The starting design is a 91-residue minibinder directed at a nucleotidyltransferase substrate binding protein-like protein from Verrucomicrobiota. All structures and binding outcomes described here are computer predictions, not measurements.

Target sequence: MPRPAPKSQDAYLHDMLESARLIRDYVSGVTFEEFWHNREKRDAVALRISVLGESAHKIDQTTEAALPGVPFKSLRGMRNRIARDYGAVDFKIVWAVTQQEIAPLIRALEDYFQNHTSPSERAP

Starting design: GLERAKELSALITELLRKANATDSPKDARAYLAQIQGHLVELAGLVAKAKDPEEKAIMGDLLHAMAGRKAAFEYFVGPEIEEQEEELRRRQ

Predicted complex (target, then binder):
């Protein structure tokens, strides 16, 4: 019975960063009213939040401890809400995530990768 | 005024980080209660502000921080409730 091999911890973090950047791009220049009346955009954002949370579920405790600025518990909760009852998802809360949480998340993940790609930074 | 509002925003941000990091539902509830107290103070600063530019900046901070608390409660609240129920069963 074949199962895909698990990704590395950094690969899951990279998936999170890519999804966060897509969310930022999807809502760039978008007002709440536009978001509220655009089902395709709401679905696209919700999908990326679900991918964020699914990748966050794969992060082990050691890696999580190295990223205290990333709200892993909230991200996993986001995926759980979307997976369990999409029809009841509160898109005003989803909008708040896009406006208040995504940019700090991107910065925390970018900072992590800058610090943890240091073999090239140690070159003389 | 505006300096205090920025300080409250930083305090709320750190409390949210702690709430996200803890496995203790009691501590999570305590952090949320402290956040609420800071939001009440921030709302008071917005209400008392006389300078329209400062009032707008502080209002934006209030909106942002209230939104972050609401999002945490919405997404993590069910886990906190489950943890509390589990602890009661073990008592």

The binder meets the target mainly through helix 3. Its Phe75 rests against target Gly77, Met78, Arg81, Ile93 and Val97, while its Tyr74 lies along Arg81, Asp90 and Ile93, hydrogen bonding to Arg81 and Asp90. Binder Val76 touches target Lys73 and Ser74, and binder Arg68 reaches Gln100 and forms a salt bridge with Glu101.

From helix 1, Arg17 contacts target Pro68, and Asn20 sits against Pro71 and hydrogen bonds to Ser74. The binder's Asp23 and Glu79 both pair with target Lys73. Each variant is compared with the parent sequence, meaning the best design up to that point.

## Variant 1: V76L

V76L, in helix 3, is predicted to weaken binding greatly. Leucine touches target Lys73 and Ser74 just as valine does, but binder Glu79 loses its contact and salt bridge with Lys73. A new backbone hydrogen bond from binder Thr22 to that lysine does not make up the difference. The longer side chain may disturb the arrangement around Lys73.

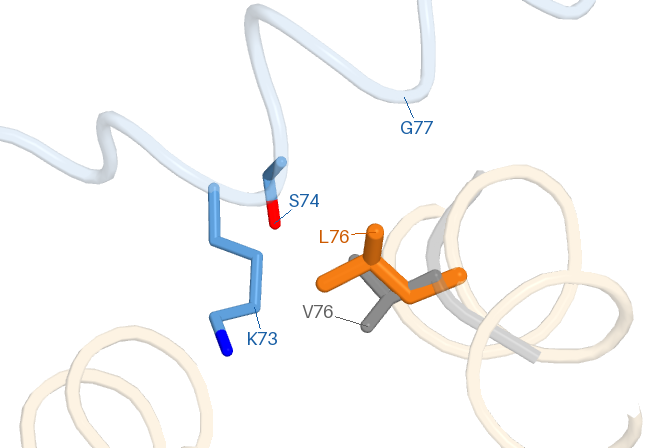
V76L beside target Lys73, Ser74 and Gly77, with the old side chain in gray, the new one in orange and target residues in blue. Throughout, dashed lines are the polar contacts of just the one model drawn; some don't hold up in repeat predictions, and the text doesn't count them.

## Variant 2: A64F+F75V

With A64F+F75V, both in helix 3, the modelled interface deteriorates sharply. Phe64 makes fuller contact with target Gln100 than alanine does, while binder Arg68 loses its hold on that residue. Val75 keeps Gly77 and Met78 and picks up Ser74, but no longer reaches Arg81, Ile93 or Val97. Removing the ring probably leaves a largely nonpolar pocket underfilled, although the two mutations are not separated here.

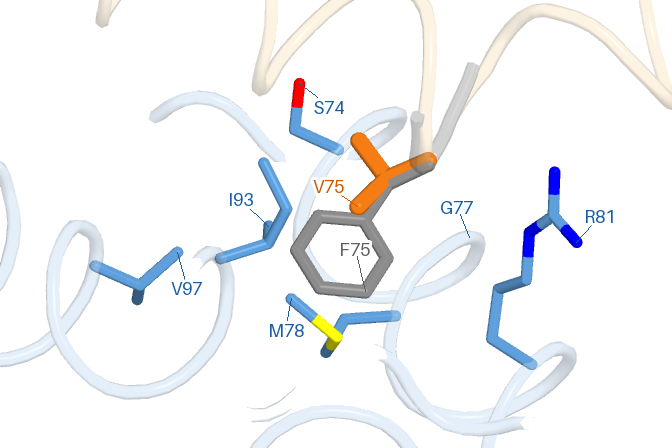
F75V with target Ser74, Gly77, Met78, Arg81, Ile93 and Val97.

## Variant 3: A71I

The helix 3 mutation A71I is predicted to strengthen binding. Alanine only grazes target Ile93 and Val97, whereas isoleucine settles against Ala96, Val97 and Glu101. The larger hydrophobic side chain plausibly fills spare room over the target helix, outweighing the loss of close contact between binder Phe75 and Val97 and between binder Glu79 and Lys73. This variant becomes the parent sequence.

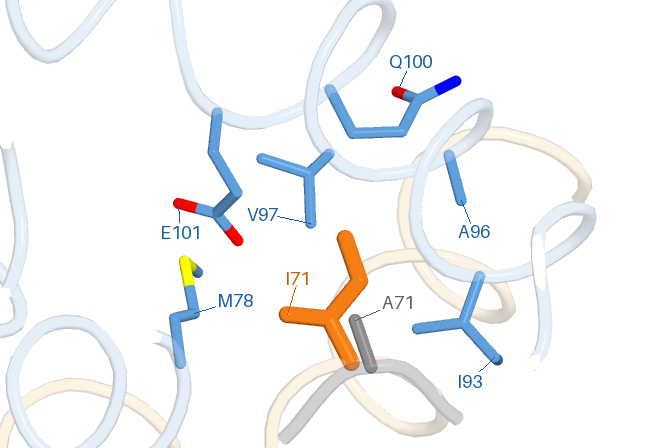
A71I among target Met78, Ile93, Ala96, Val97, Gln100 and Glu101.

## Variant 4: F75Y

F75Y scores far below the parent sequence. Tyrosine retains the phenylalanine's contacts with target Gly77, Met78, Arg81 and Ile93 and adds Ser74, so lost contacts do not explain the result. Its hydroxyl finds no hydrogen-bonding partner on the target, and burying an unpaired polar group is a likely cost.

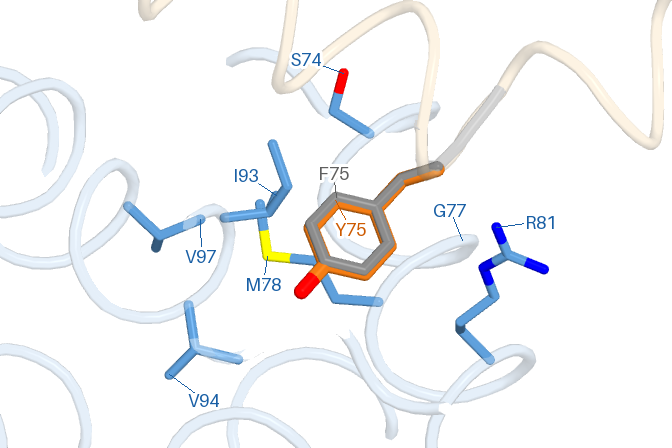
F75Y with target Ser74, Gly77, Met78, Arg81, Ile93, Val94 and Val97.

## Variant 5: A30R

Predicted binding is essentially unchanged by A30R, in helix 2. Neither alanine nor arginine makes lasting contact with the target, which fits a position away from the interface. Binder Phe75 regains target Val97 with no evident benefit, and the parent sequence is kept.

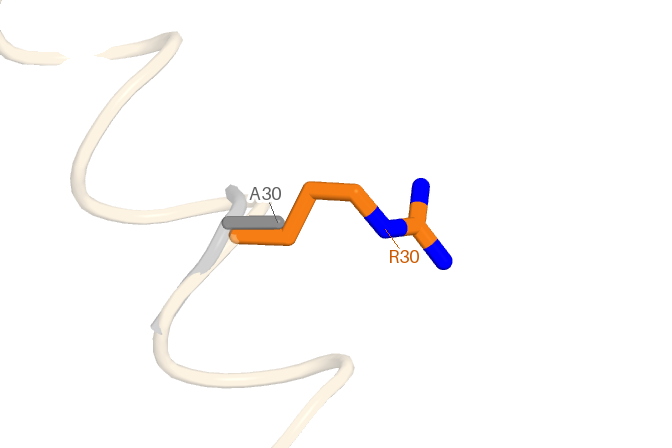
A30R, with no target residue near enough to be drawn.

## Variant 6: R68F+I71D

The helix 3 pair R68F+I71D is predicted to weaken binding severely. In the parent sequence, Arg68 lies against target Gln100, and Ile71 covers Ala96, Val97 and Glu101. The variant cannot be placed reliably on the target, so its contacts are unknown. Removing a positive charge and adding a negative one near Glu101 could be unfavorable, as could putting aspartate on a nonpolar patch.

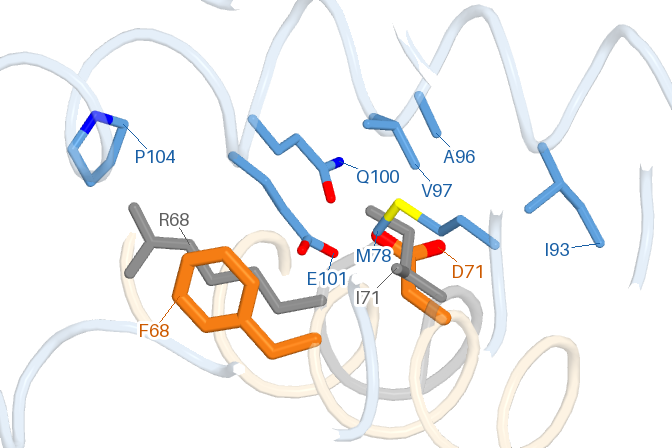
R68F+I71D near target Ala96, Val97, Gln100 and Glu101.

## Variant 7: A64F+E79Y

A64F+E79Y, both in helix 3, scores below the parent sequence. Phe64 again leans on target Gln100, which alanine scarcely reaches. Tyr79 lies against target Lys73 but cannot form the salt bridge that glutamate makes. Losing that charge pair is a reasonable explanation, though Phe64 may share the blame.

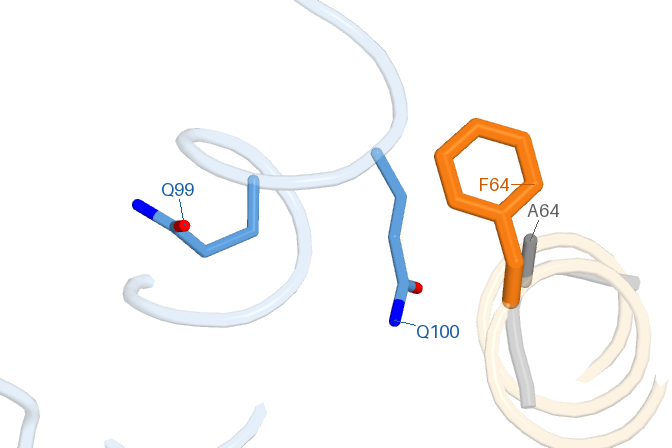
A64F beside target Gln99 and Gln100.

## Variant 8: A70I

When A70I is introduced into helix 3, the modelled interface deteriorates. Isoleucine turns a glancing contact with target Ile93 into a firm one. Binder Tyr74 also gains a hydrogen bond to Arg81, and binder Phe75 recovers Val97. These gains do not account for the outcome, but they show that more contact need not mean a better design.

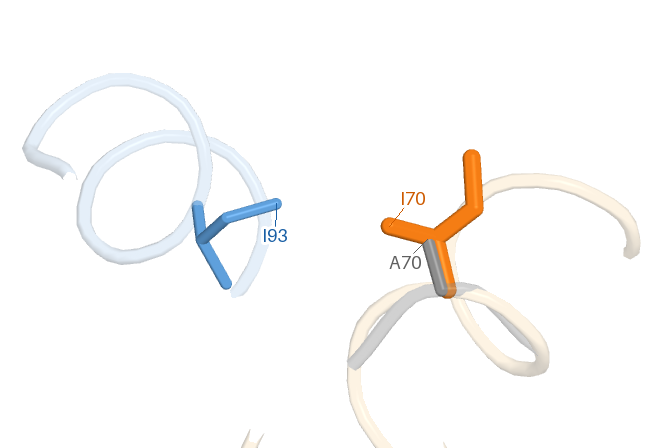
A70I next to target Ile93.

## Variant 9: N20Y+F72Y

N20Y+F72Y, spanning helices 1 and 3, is predicted to weaken binding substantially. Tyr20 spreads across target Pro71, Lys73 and Ser74 and still hydrogen bonds to Ser74, but it loses asparagine's bond to the backbone of that serine. Binder position 72 only brushes Ser74 with either ring. A bulky residue may fit poorly at position 20, but the added hydroxyl at 72 could also matter.

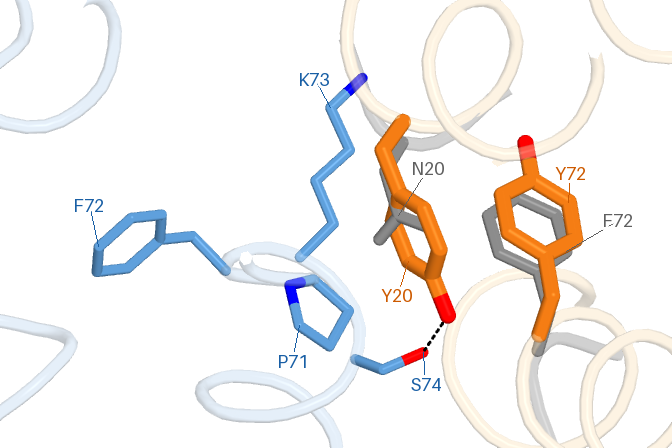
N20Y+F72Y with target Pro71, Phe72, Lys73 and Ser74.

## Variant 10: Y74F+V76S

The helix 3 combination Y74F+V76S scores well below the parent sequence. Phe74 keeps tyrosine's contacts and adds target Val89, but without a hydroxyl it loses the hydrogen bond to the Asp90 backbone. Ser76 stays against Lys73 and trades valine's nonpolar contact with Ser74 for a hydrogen bond. Binder Asp23 also loses its salt bridge to Lys73. Either mutation could be responsible, though both replacements of Val76 so far coincide with a broken salt bridge to this lysine.

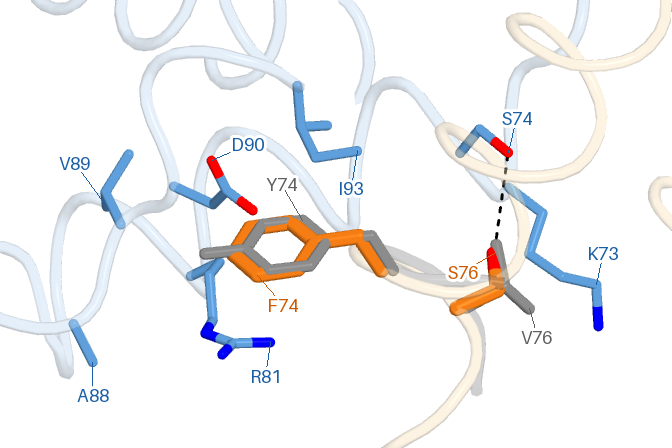
Y74F+V76S with target Lys73, Ser74, Arg81, Val89, Asp90 and Ile93.

## Variant 11: I71N

I71N causes a large drop in predicted binding. Asparagine hydrogen bonds to target Gln100 and Glu101, but gives up isoleucine's snug fit against Ala96, Val97 and Glu101. Exposed hydrogen bonds compete with water and probably repay little of the lost hydrophobic burial. Together with the alanine and aspartate results, this suggests that position 71 needs nonpolar bulk.

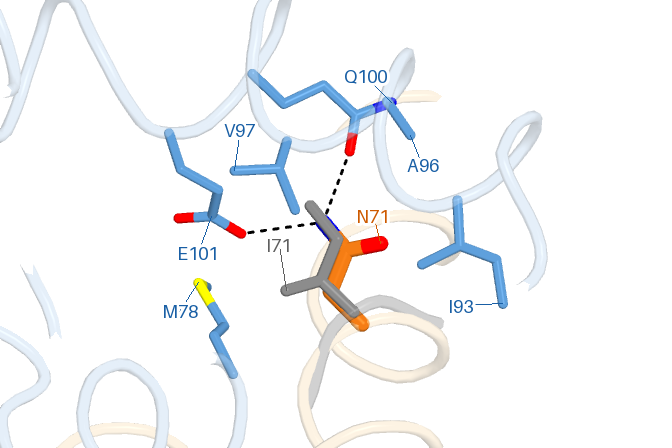
I71N among target Met78, Ile93, Ala96, Val97, Gln100 and Glu101.

## Variant 12: N20L

In helix 1, N20L is predicted to weaken binding. Leucine still touches target Pro71, and its backbone hydrogen bonds to Lys73, but asparagine's bonds to the side chain and backbone of Ser74 disappear. Since the two residues are similar in size, the result suggests that the polar amide matters here.

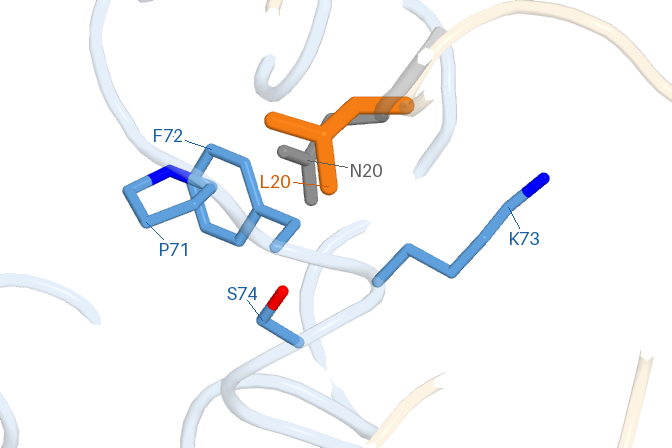
N20L with target Pro71, Phe72, Lys73 and Ser74.

## Variant 13: A19G

A19G, also in helix 1, scores about level with the parent sequence. Alanine and glycine both make only marginal contact with target Lys73, so the methyl group appears to contribute little. The mutation is not carried forward.

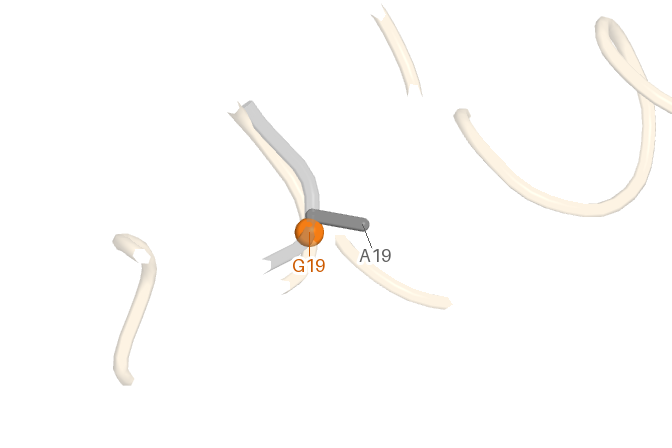
A19G, with no target residue close enough to appear.

## Variant 14: H63E+G67A

With H63E+G67A in helix 3, the modelled interface improves. Glu63 drops histidine's faint contact with target Gln100, while Ala67 rests against that glutamine, which glycine does not steadily reach. Binder Phe75 also regains Val97. Alanine's methyl group may fill a small gap, and alanine favors a helix more than glycine does, but neither mutation is tested alone. Both enter the parent sequence.

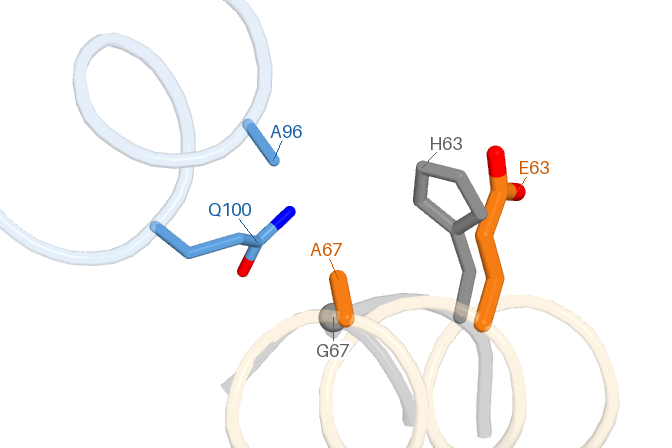
H63E+G67A beside target Ala96 and Gln100.

## Variant 15: T22L

T22L, in the loop after helix 1, scores below the parent sequence. In the current parent, the Thr22 backbone hydrogen bonds to target Lys73, whereas Leu22 hardly meets that residue. Leucine has the same backbone groups, so the effect is presumably indirect, perhaps a shift in the loop or in how the binder sits.

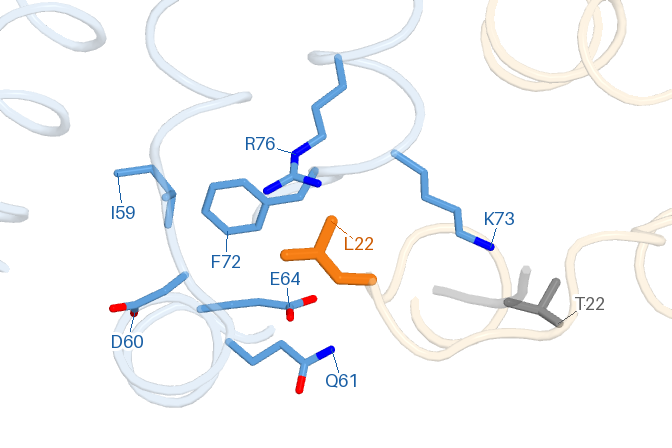
T22L, with the old binder overlaid on the new pose, near target Gln61, Glu64, Phe72, Lys73 and Arg76.

## Variant 16: N20K+E82Y

Predicted binding weakens markedly with N20K+E82Y. Lys20 keeps target Pro71 but exchanges the hydrogen bonds to Ser74 for a salt bridge with Glu101. Position 82, in helix 3, has no stable target contact before or after. Elsewhere, binder Arg68 and Glu79 lose their salt bridges, and Arg17 leaves target Pro68. Lysine may compete with Arg68 for Glu101 and unsettle the interface, although an effect of Tyr82 cannot be excluded.

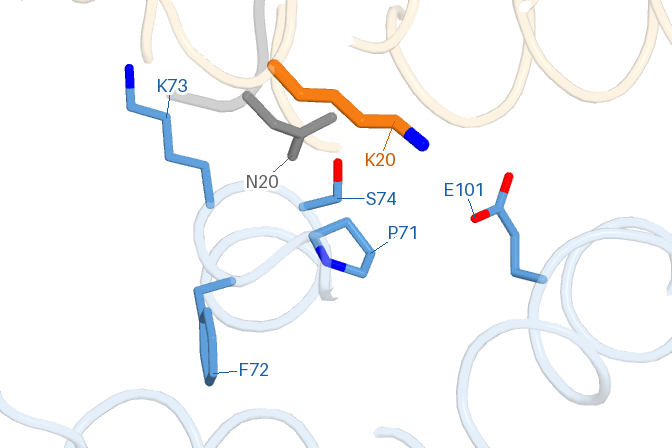
N20K with target Pro71, Phe72, Lys73, Ser74 and Glu101.

## Variant 17: N20E+A67R

The modelled interface deteriorates greatly with N20E+A67R. Glu20 preserves asparagine's contact with target Pro71 and its hydrogen bonds to Ser74, and adds a bond to the Lys73 backbone. Arg67 touches target Gln100, as alanine does. The contacts offer no clear explanation, though partly burying a charge at 20 or crowding position 67 could be costly.

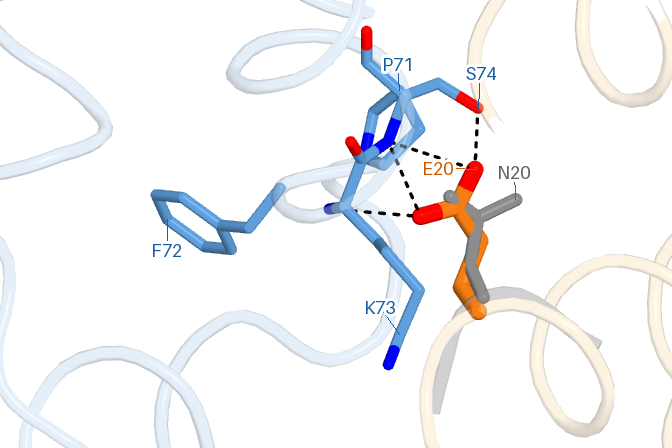
N20E with target Pro71, Phe72, Lys73 and Ser74.

## What the target wants

The best design is variant 14, which combines A71I with H63E+G67A. It scores far above the starting design, and its interface is predicted with confidence.

Final design: GLERAKELSALITELLRKANATDSPKDARAYLAQIQGHLVELAGLVAKAKDPEEKAIMGDLLEAMAARKAIFEYFVGPEIEEQEEELRRRQ

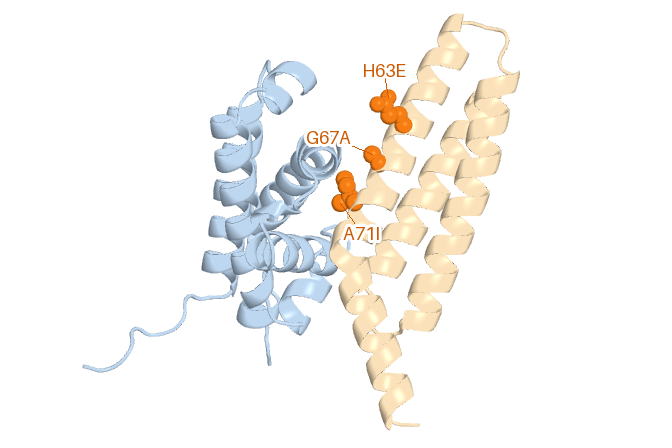
The whole final complex, with the target in pale blue, the binder in pale orange and the side chains that differ from the start as orange spheres.

The predictions favor a hydrophobic center on binder helix 3. Position 75 prefers phenylalanine, with its full ring and no hydroxyl, against target Gly77, Met78, Arg81, Ile93 and Val97. Position 71 prefers a branched nonpolar residue, isoleucine, over Ala96 and Val97. Beside them, the favored design keeps Tyr74 bonded to the target's Asp90 backbone, compact Val76 against Lys73 and Ser74, and small Ala67 against Gln100, though the evidence at 74 and 67 comes only from paired mutations.

Around this center, the predictions favor matched polar partners. Binder Asn20 offers a small, neutral amide to target Ser74, and every variant replacing it scores lower. Binder Asp23 and Glu79 supply negative charge to target Lys73, which the Thr22 backbone also engages, and binder Arg68 supplies positive charge to target Glu101.

The changes to avoid, by these predictions, are polar groups at 71 or 75, extra bulk at 70 or 76, leucine at 22, and mutations that break the salt bridges to Lys73. The substitutions tried at 19 and 30 make little difference.